# A nanobody against an Okeania endonuclease domain

The surface covered by the starting nanobody was a largely hydrophobic patch of strands and loops on a putative restriction endonuclease domain-containing protein from an unclassified Okeania. All structures and binding outcomes described here were computed, and none was measured.

Target sequence, possibly a single domain of the protein: MALLAPKADFYEFGHPKPADIFLIVEVAYTTIKSDREVKIPLYTEDNIIEVWLVDINNQCVEVYRQLIASRYEQVQKLQRGQNLSIQRFPSINIQVDEILG

Starting nanobody: QVQLQESGGGLVQAGGSLRLSCAASGSSHRSFIGGWYRQAPGKLRELVAAILGPIIKGYADSVKGRFTISRDNAKNTVYLQMNSLKAEDTAVYYCNALAAKHRDNDEYWGQGTQVTVSS

Predicted complex (target, then binder):
Amino acid sequence: MALLAPKADFYEFGHPKPADIFLIVEVAYTTIKSDREVKIPLYTEDNIIEVWLVDINNQCVEVYRQLIASRYEQVQKLQRGQNLSIQRFPSINIQVDEILG
Amino acid sequence: QVQLQESGGGLVQAGGSLRLSCAASGSSHRSFIGGWYRQAPGKLRELVAAILGPIIKGYADSVKGRFTISRDNAKNTVYLQMNSLKAEDTAVYYCNALAAKHRDNDEYWGQGTQVTVSS
């Protein structure tokens, strides 16, 4: 699931561009290794500034931030009972429990 | 063009509850992001709750546990349920919508609804 930047130009084709994306959330039921090893590098190439990998099996959220030189320099693993915010909206808190369900 | 109309504000005693509504209308495509901001006199407008996509809801620390944001897609309406209200919640509340497919300003604002909490 991709969350788009608040500024969006209405194009004839209507497609969001990588620069319009401020957060991508990937939910993994059985394939977290594939998401981590394949998708994360692709997101660095597209300059996606924040990625969350939601690991349903392990009941945690991996948060990737601080994209520098095609690498996320900040990676956090959050569990139930913890909160996080989106860099785009730093003043609001989201409960990990709400993300995991 | 999206038009937003807030309702549900008013005067309420501390400890009470109000439910704000933000009805969206117009010919625009659907926004994935809805938010509630508030502005008290002499203060900057602050984001108090946001709903992003189908599963992500976030709250400012000052309202966490007391306010709940929700969306009714059939009615194109975003709600803010405000419980255990305090005097410091007194403000004009504005709803906001972020549209991904518009060429104009991608933020839309309502005119605001006054919430006054008396002790």

Residues are numbered sequentially along each chain, without an antibody numbering scheme. At the start, binder I33 in CDR1 and L52 in CDR2 shared target F22, and L52 also reached I86 and F89. Binder I56 lay against target W52 and I94, and framework L47 against F89 and I92. Binder Y59 and D61 hydrogen-bonded to target N93, while binder K64 rested on Q95.

Each variant was made from the best design so far and compared with it. Mutations were always in the binder, and were carried forward only where stated.

## CDR2 and its neighbors along the target strands

G53S replaced a CDR2 glycine that had no steady contact with the target. Predicted binding was improved, and the mutation was carried forward. The serine only grazed target L3, while binder L52 lost its packing on F89 and binder I56 lost I94. These contacts do not explain the gain, though serine may have steadied the loop by restricting its backbone.

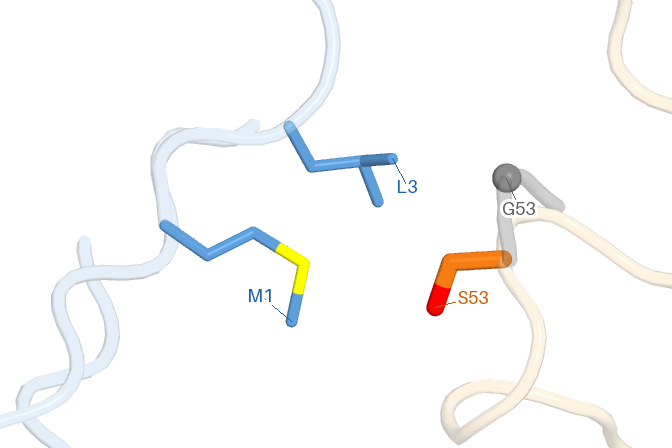
G53S near target M1 and L3, with the old side chain in gray, the new one in orange and target residues in blue. The close-ups each come from a single predicted structure, whose polar contacts are dashed; the discussion ignores those that don't recur across predictions.

I56T, Y59E and L98T came together. In CDR2, I56 had packed on target V25 and W52, and Y59 had made a backbone-to-backbone hydrogen bond with N93; in CDR3, L98 had rested on F89. The result was a large predicted loss, and the binder could not be placed reliably. Making two hydrophobic contacts smaller and more polar was a plausible cause, but the three effects could not be separated.

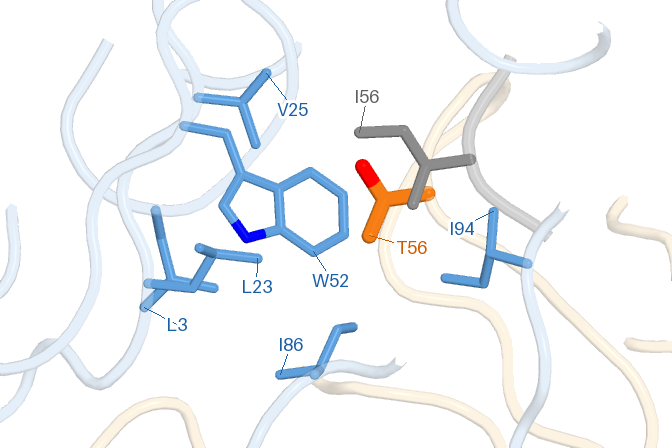
I56T among target residues including V25, W52, I86 and I94.

The next variant combined I55G and Y59I in CDR2 with N105P in CDR3. I55 had leaned on target I99, Y59 had bonded to the N93 backbone, and N105 had brushed D20. This was a far poorer predicted binder, with no dependable pose. Glycine removed a hydrophobic side chain and proline constrained the backbone, so either could have contributed, as could the substitution at 59.

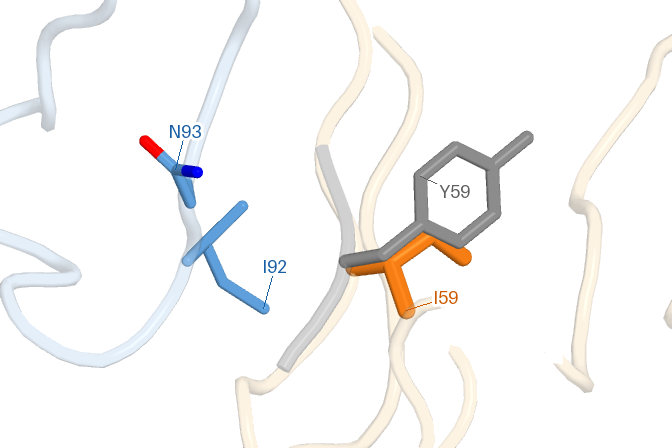
Y59I beside target I92 and N93.

## Basic side chains at the rim

K57W and R103W exchanged two positive residues for tryptophan. K57 in CDR2 had lightly touched target N93 and I94, and R103 in CDR3 had skimmed K17 and D20. The pair was computed to be strongly unfavorable, leaving the binding mode unresolved. A rigid double ring may have been hard to accommodate where a flexible chain had fitted.

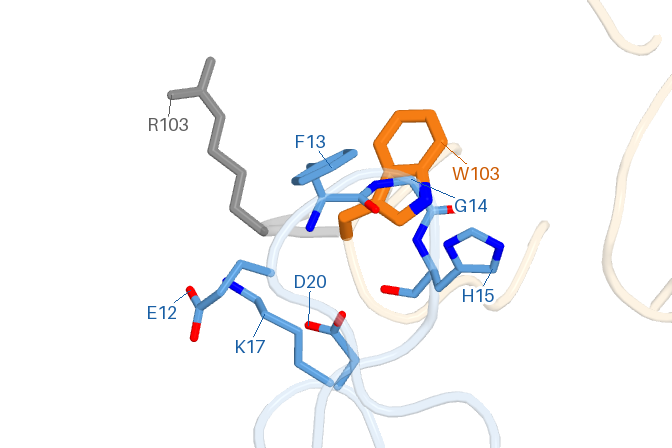
R103W near target H15, K17 and D20, with the variant laid onto the earlier design's pose.

R103I altered that same arginine alone, again giving up a side chain that had skimmed target K17 and D20. Predicted binding was essentially unchanged. The isoleucine found no steady partner, the pose moved, and binder I33 came off target F22. The positive charge at 103 therefore seemed dispensable, which cast some suspicion on K57W in the preceding pair.

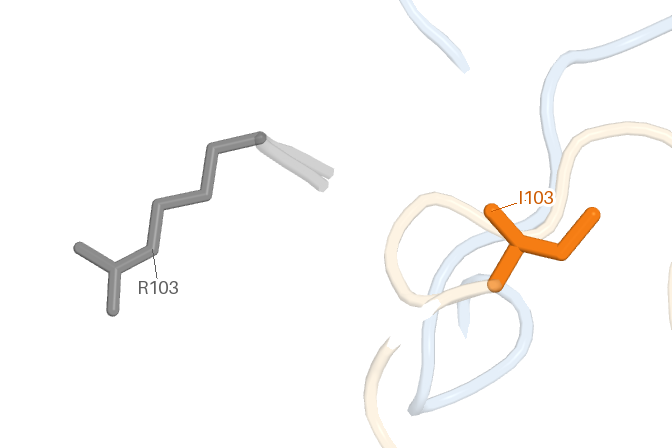
R103I with the old binder laid onto the new pose and no target residue close enough to be drawn.

## The strand around target N93

A50S and K57Y changed two CDR2 residues in marginal contact with the target, A50 with I92 and K57 with N93 and I94. Predicted binding was sharply reduced, and no credible complex emerged. Both aromatic replacements of K57 had now accompanied large losses, suggesting that its flexibility or its charge, near target E98, mattered. Neither was tested alone, however, and a serine hydroxyl beside hydrophobic I92 could also have been costly.

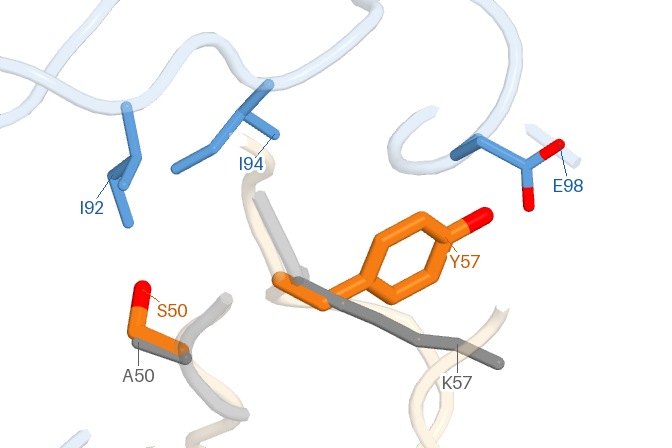
K57Y and A50S near target I92, I94 and E98, with the variant laid onto the earlier design's pose.

G58T added a side chain to a CDR2 glycine that had just touched target I92, N93 and I94. This single mutation brought a large predicted loss. The binder's position became uncertain, so new contacts could not be read. Glycine probably let the two backbones approach closely, and a branched threonine may have obstructed the neighboring hydrogen bond from residue 59.

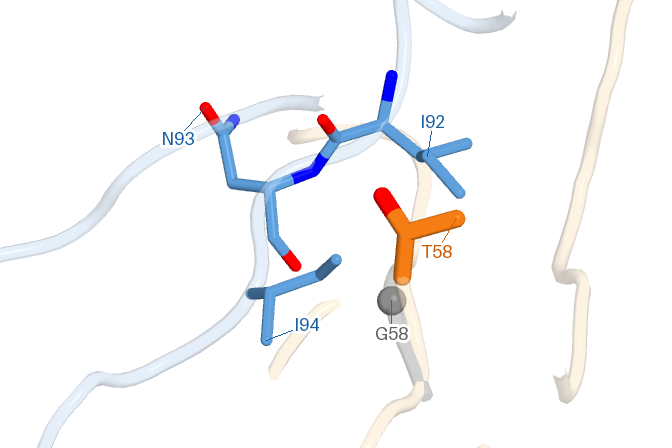
G58T beside target I92, N93 and I94, with the variant laid onto the earlier design's pose.

## The hydrophobic patch and the adjoining CDR3 loop

I33F was paired with Y59H. I33 in CDR1 had packed on target F22 and F89, while Y59 had supplied the backbone bond to N93. The variant was a better predicted binder, and both mutations were kept. F33 packed on F89 but no longer on F22, H59 preserved the backbone bond, and binder A50 settled against target I92. Aromatic packing may have helped, although neither mutation could take sole credit. The bond to N93 evidently did not require tyrosine.

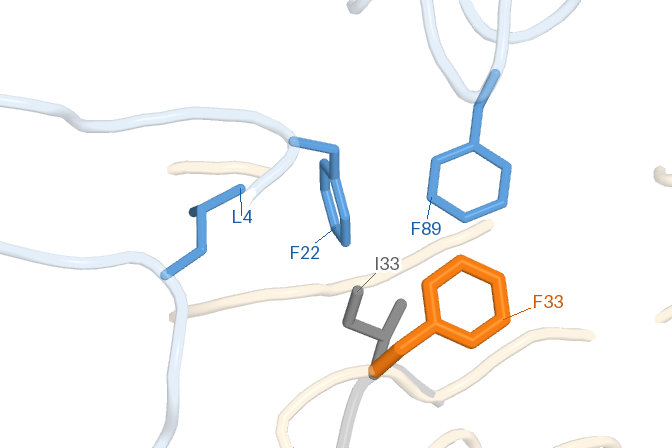
I33F with target L4, F22 and F89.

I56R came with D104W. I56 had by then been packing on target W52 and I99, whereas D104 in CDR3 had no lasting contact. Predicted binding fell steeply, and the modelled complex was too uncertain to interpret. Burying a charge among hydrophobic residues was the likelier problem, consistent with the loss when threonine occupied 56, though the added tryptophan could not be excluded.

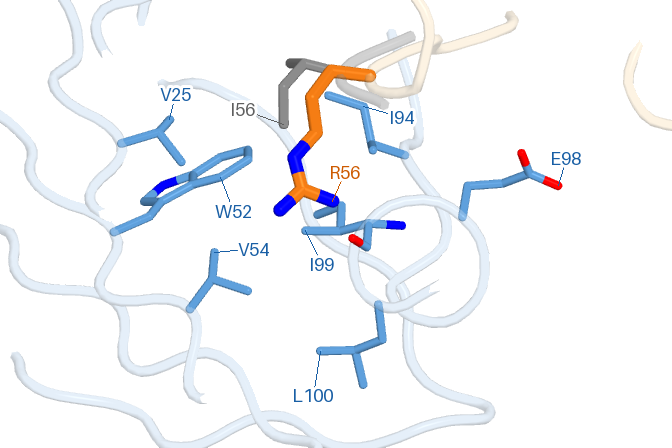
I56R near target V25, W52, I94 and I99, with the variant laid onto the earlier design's pose.

K101R and H102G altered adjacent CDR3 residues. K101 had lacked a steady partner, and H102 had packed on target E12 and F13. There was no clear predicted gain or loss. In a shifted pose, R101 grazed target H15, and G102 grazed H15 and D20. The histidine's packing thus appeared replaceable, perhaps because this loop could settle in several ways.

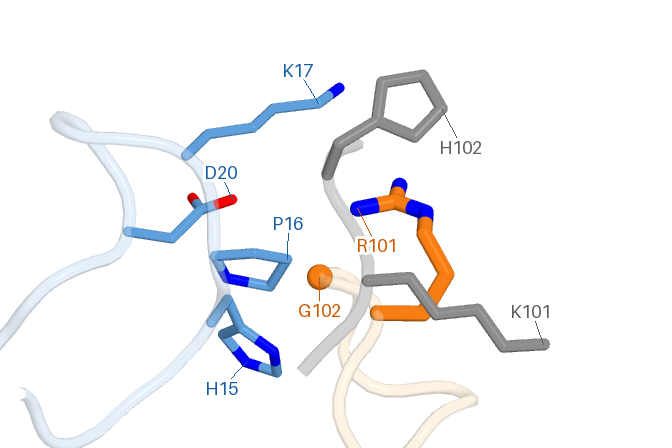
H102G and K101R near target H15, K17 and D20, with the old binder laid onto the new pose.

L98Y enlarged a CDR3 leucine that was now only brushing target F89. It was computed to be unfavorable. The tyrosine made no steady contact and the binder shifted, although binder L52 regained its packing on F89. The larger, more polar side chain may have disturbed the fit without supplying an interaction of its own.

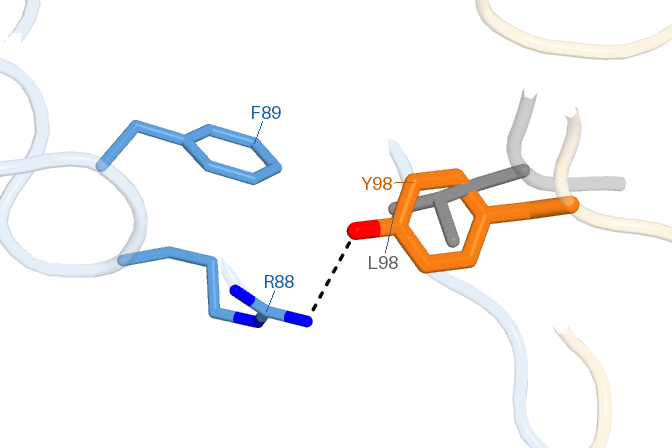
L98Y near target R88 and F89.

L52R placed a charge at the CDR2 position that had packed on target F22 and I86. Predicted binding was greatly reduced, with no trustworthy pose. Because the mutation came alone, it was good evidence that this site disfavored arginine, probably because its charged group would shed water without finding a polar partner.

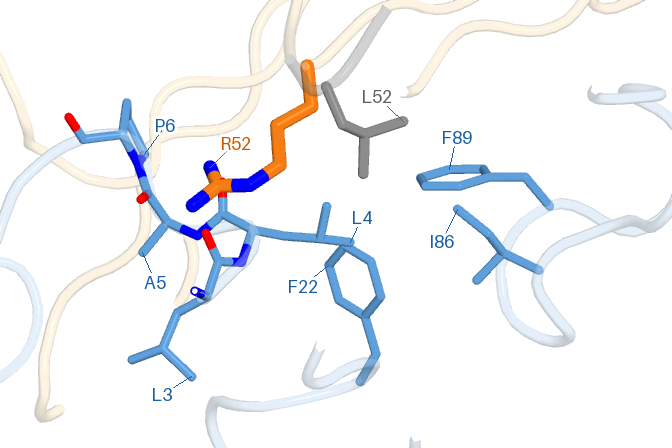
L52R among target L4, F22, I86 and F89, with the variant laid onto the earlier design's pose.

R30G, L52F and A100F changed one residue in each CDR. Neither R30 nor A100 had held a steady contact, while L52 had packed on target F22 and I86. The combination gave a predicted gain and became the best design so far. In an adjusted pose, F52 packed on target L4, F22, I86 and F89, F100 lay on A5 and P6, and binder F33 picked up F22. G30 remained out of contact. Fuller coverage of the hydrophobic patch by F52 was an attractive explanation, but no variant isolated it.

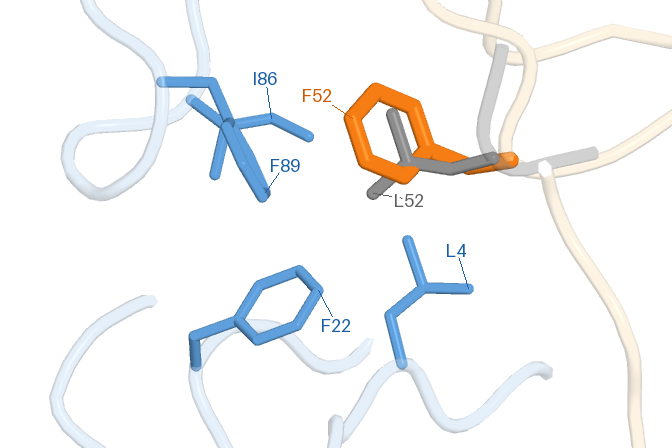
L52F with target L4, F22, I86 and F89.

## The target's helix and N-terminal segment

I55P, R103A and D106E were introduced together. I55 had packed on I99 in the target's helix, R103 had no stable contact by this stage, and D106 in CDR3 had grazed target P6. The variant was a poorer predicted binder. P55 packed on target E98 and I99, but A103 and E106 made no steady contacts, and the pose shifted so that binder F33 lost F22. Proline may have distorted CDR2, although its effect was mixed with the other two.

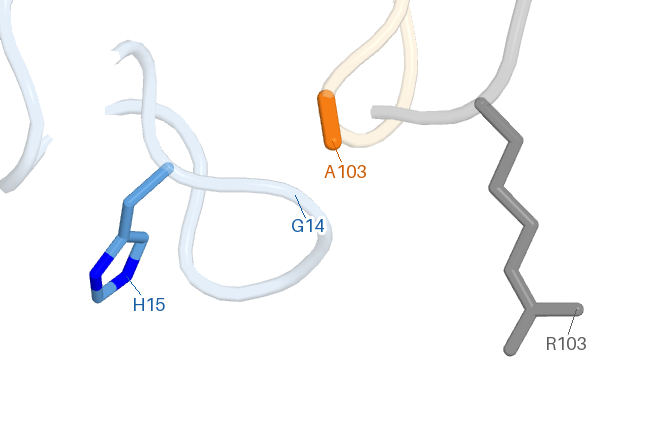
R103A near target G14 and H15, with the old binder laid onto the new pose.

I56L and K101P replaced the isoleucine resting on target W52 and I99 and a lysine with no steady contact. Predicted binding was reduced. As the binder moved, L56 retained W52 and I99 and added target M1, while P101 brushed L4. The contacts did not account for the loss; leucine's different branching or proline's stiffening of CDR3 might have been responsible.

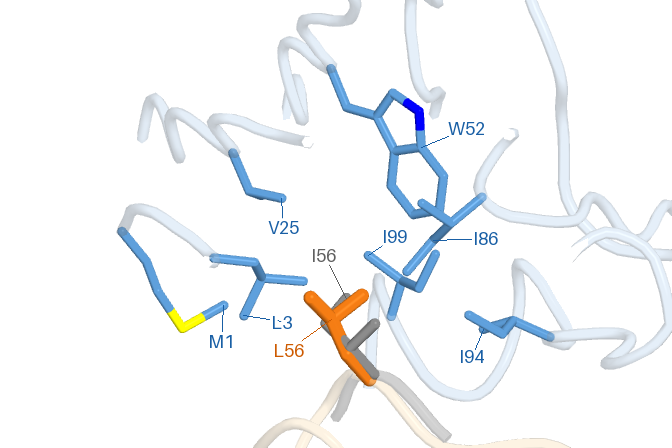
I56L among target residues including M1, V25, W52 and I99.

I55T and F100I changed the residues that had packed on target I99 and on target A5 and P6, respectively. Predicted binding stayed about level. In the altered pose, T55 only skimmed E98 and I99, I100 packed on target L4, and binder I56 lost I99. Position 100 apparently could use more than one hydrophobic side chain, and 55 could accept threonine, unless opposing effects had cancelled.

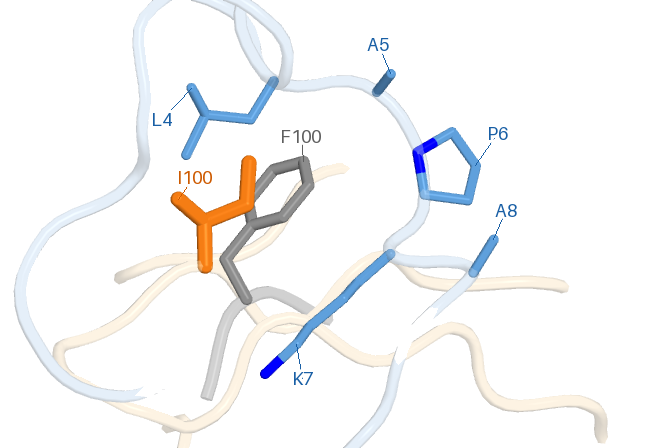
F100I beside target L4, A5 and P6.

D106L removed the negative charge from a CDR3 residue that had grazed target P6. It was computed to be roughly neutral. The pose shifted and the leucine formed no steady contact, suggesting that hydrophobicity offered little at this peripheral position.

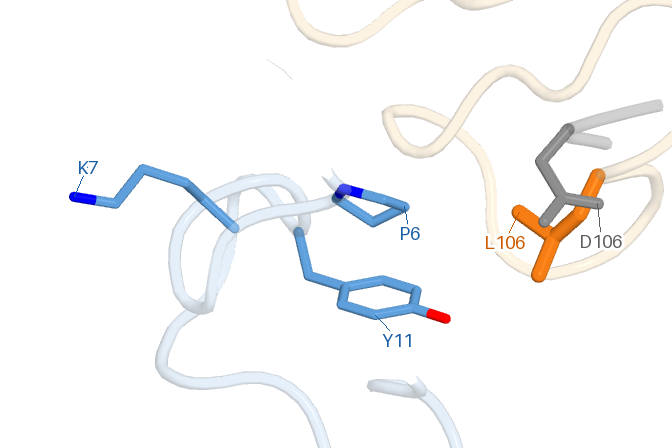
D106L near target P6, K7 and Y11.

## What this target wants from a binder

The best design overall carried R30G, I33F, L52F, G53S, Y59H and A100F. It was a far better predicted binder than the start, although its modelled interface was only moderately confident.

Final nanobody: QVQLQESGGGLVQAGGSLRLSCAASGSSHGSFFGGWYRQAPGKLRELVAAIFSPIIKGHADSVKGRFTISRDNAKNTVYLQMNSLKAEDTAVYYCNALAFKHRDNDEYWGQGTQVTVSS

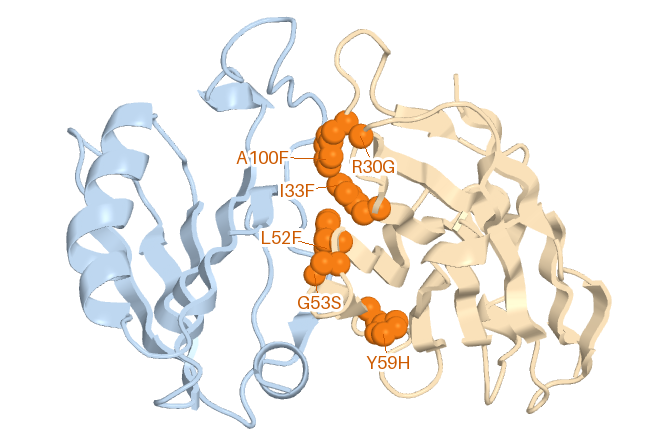
The final complex, with the target in pale blue, the binder in pale orange and side chains that differ from the start as orange spheres.

The predictions favored a hydrophobic interface carried mainly by CDR2. Binder F52 covered target L4, F22, I86 and F89, supported by F33 on F22, and binder I56 packed on target W52 and I99. Binder I55 also met I99, while L47 and A50 rested on target I92. Aromatic rings at 33 and 52 and isoleucine at 56 were the best-supported choices, though each was judged in combination with other mutations.

Along the target strand, the predictions favored glycine at binder position 58, which probably left room for the H59 backbone bond to target N93, accompanied by a hydrogen bond from binder D61. Binder K57 formed a salt bridge with target E98 in the final model, and serine was preferred to glycine at 53.

In CDR3, binder L98 packed on target P6, F100 on A5 and P6, and H102 on F13, but positions 100 to 103 and 106 tolerated some substitutions. The clearest things to avoid were arginine at 52, threonine at 58 and tyrosine at 98, each computed to be unfavorable alone. Combined mutations also argued, less directly, against polar residues at 56, aromatic rings at 57 and new prolines in the binding loops.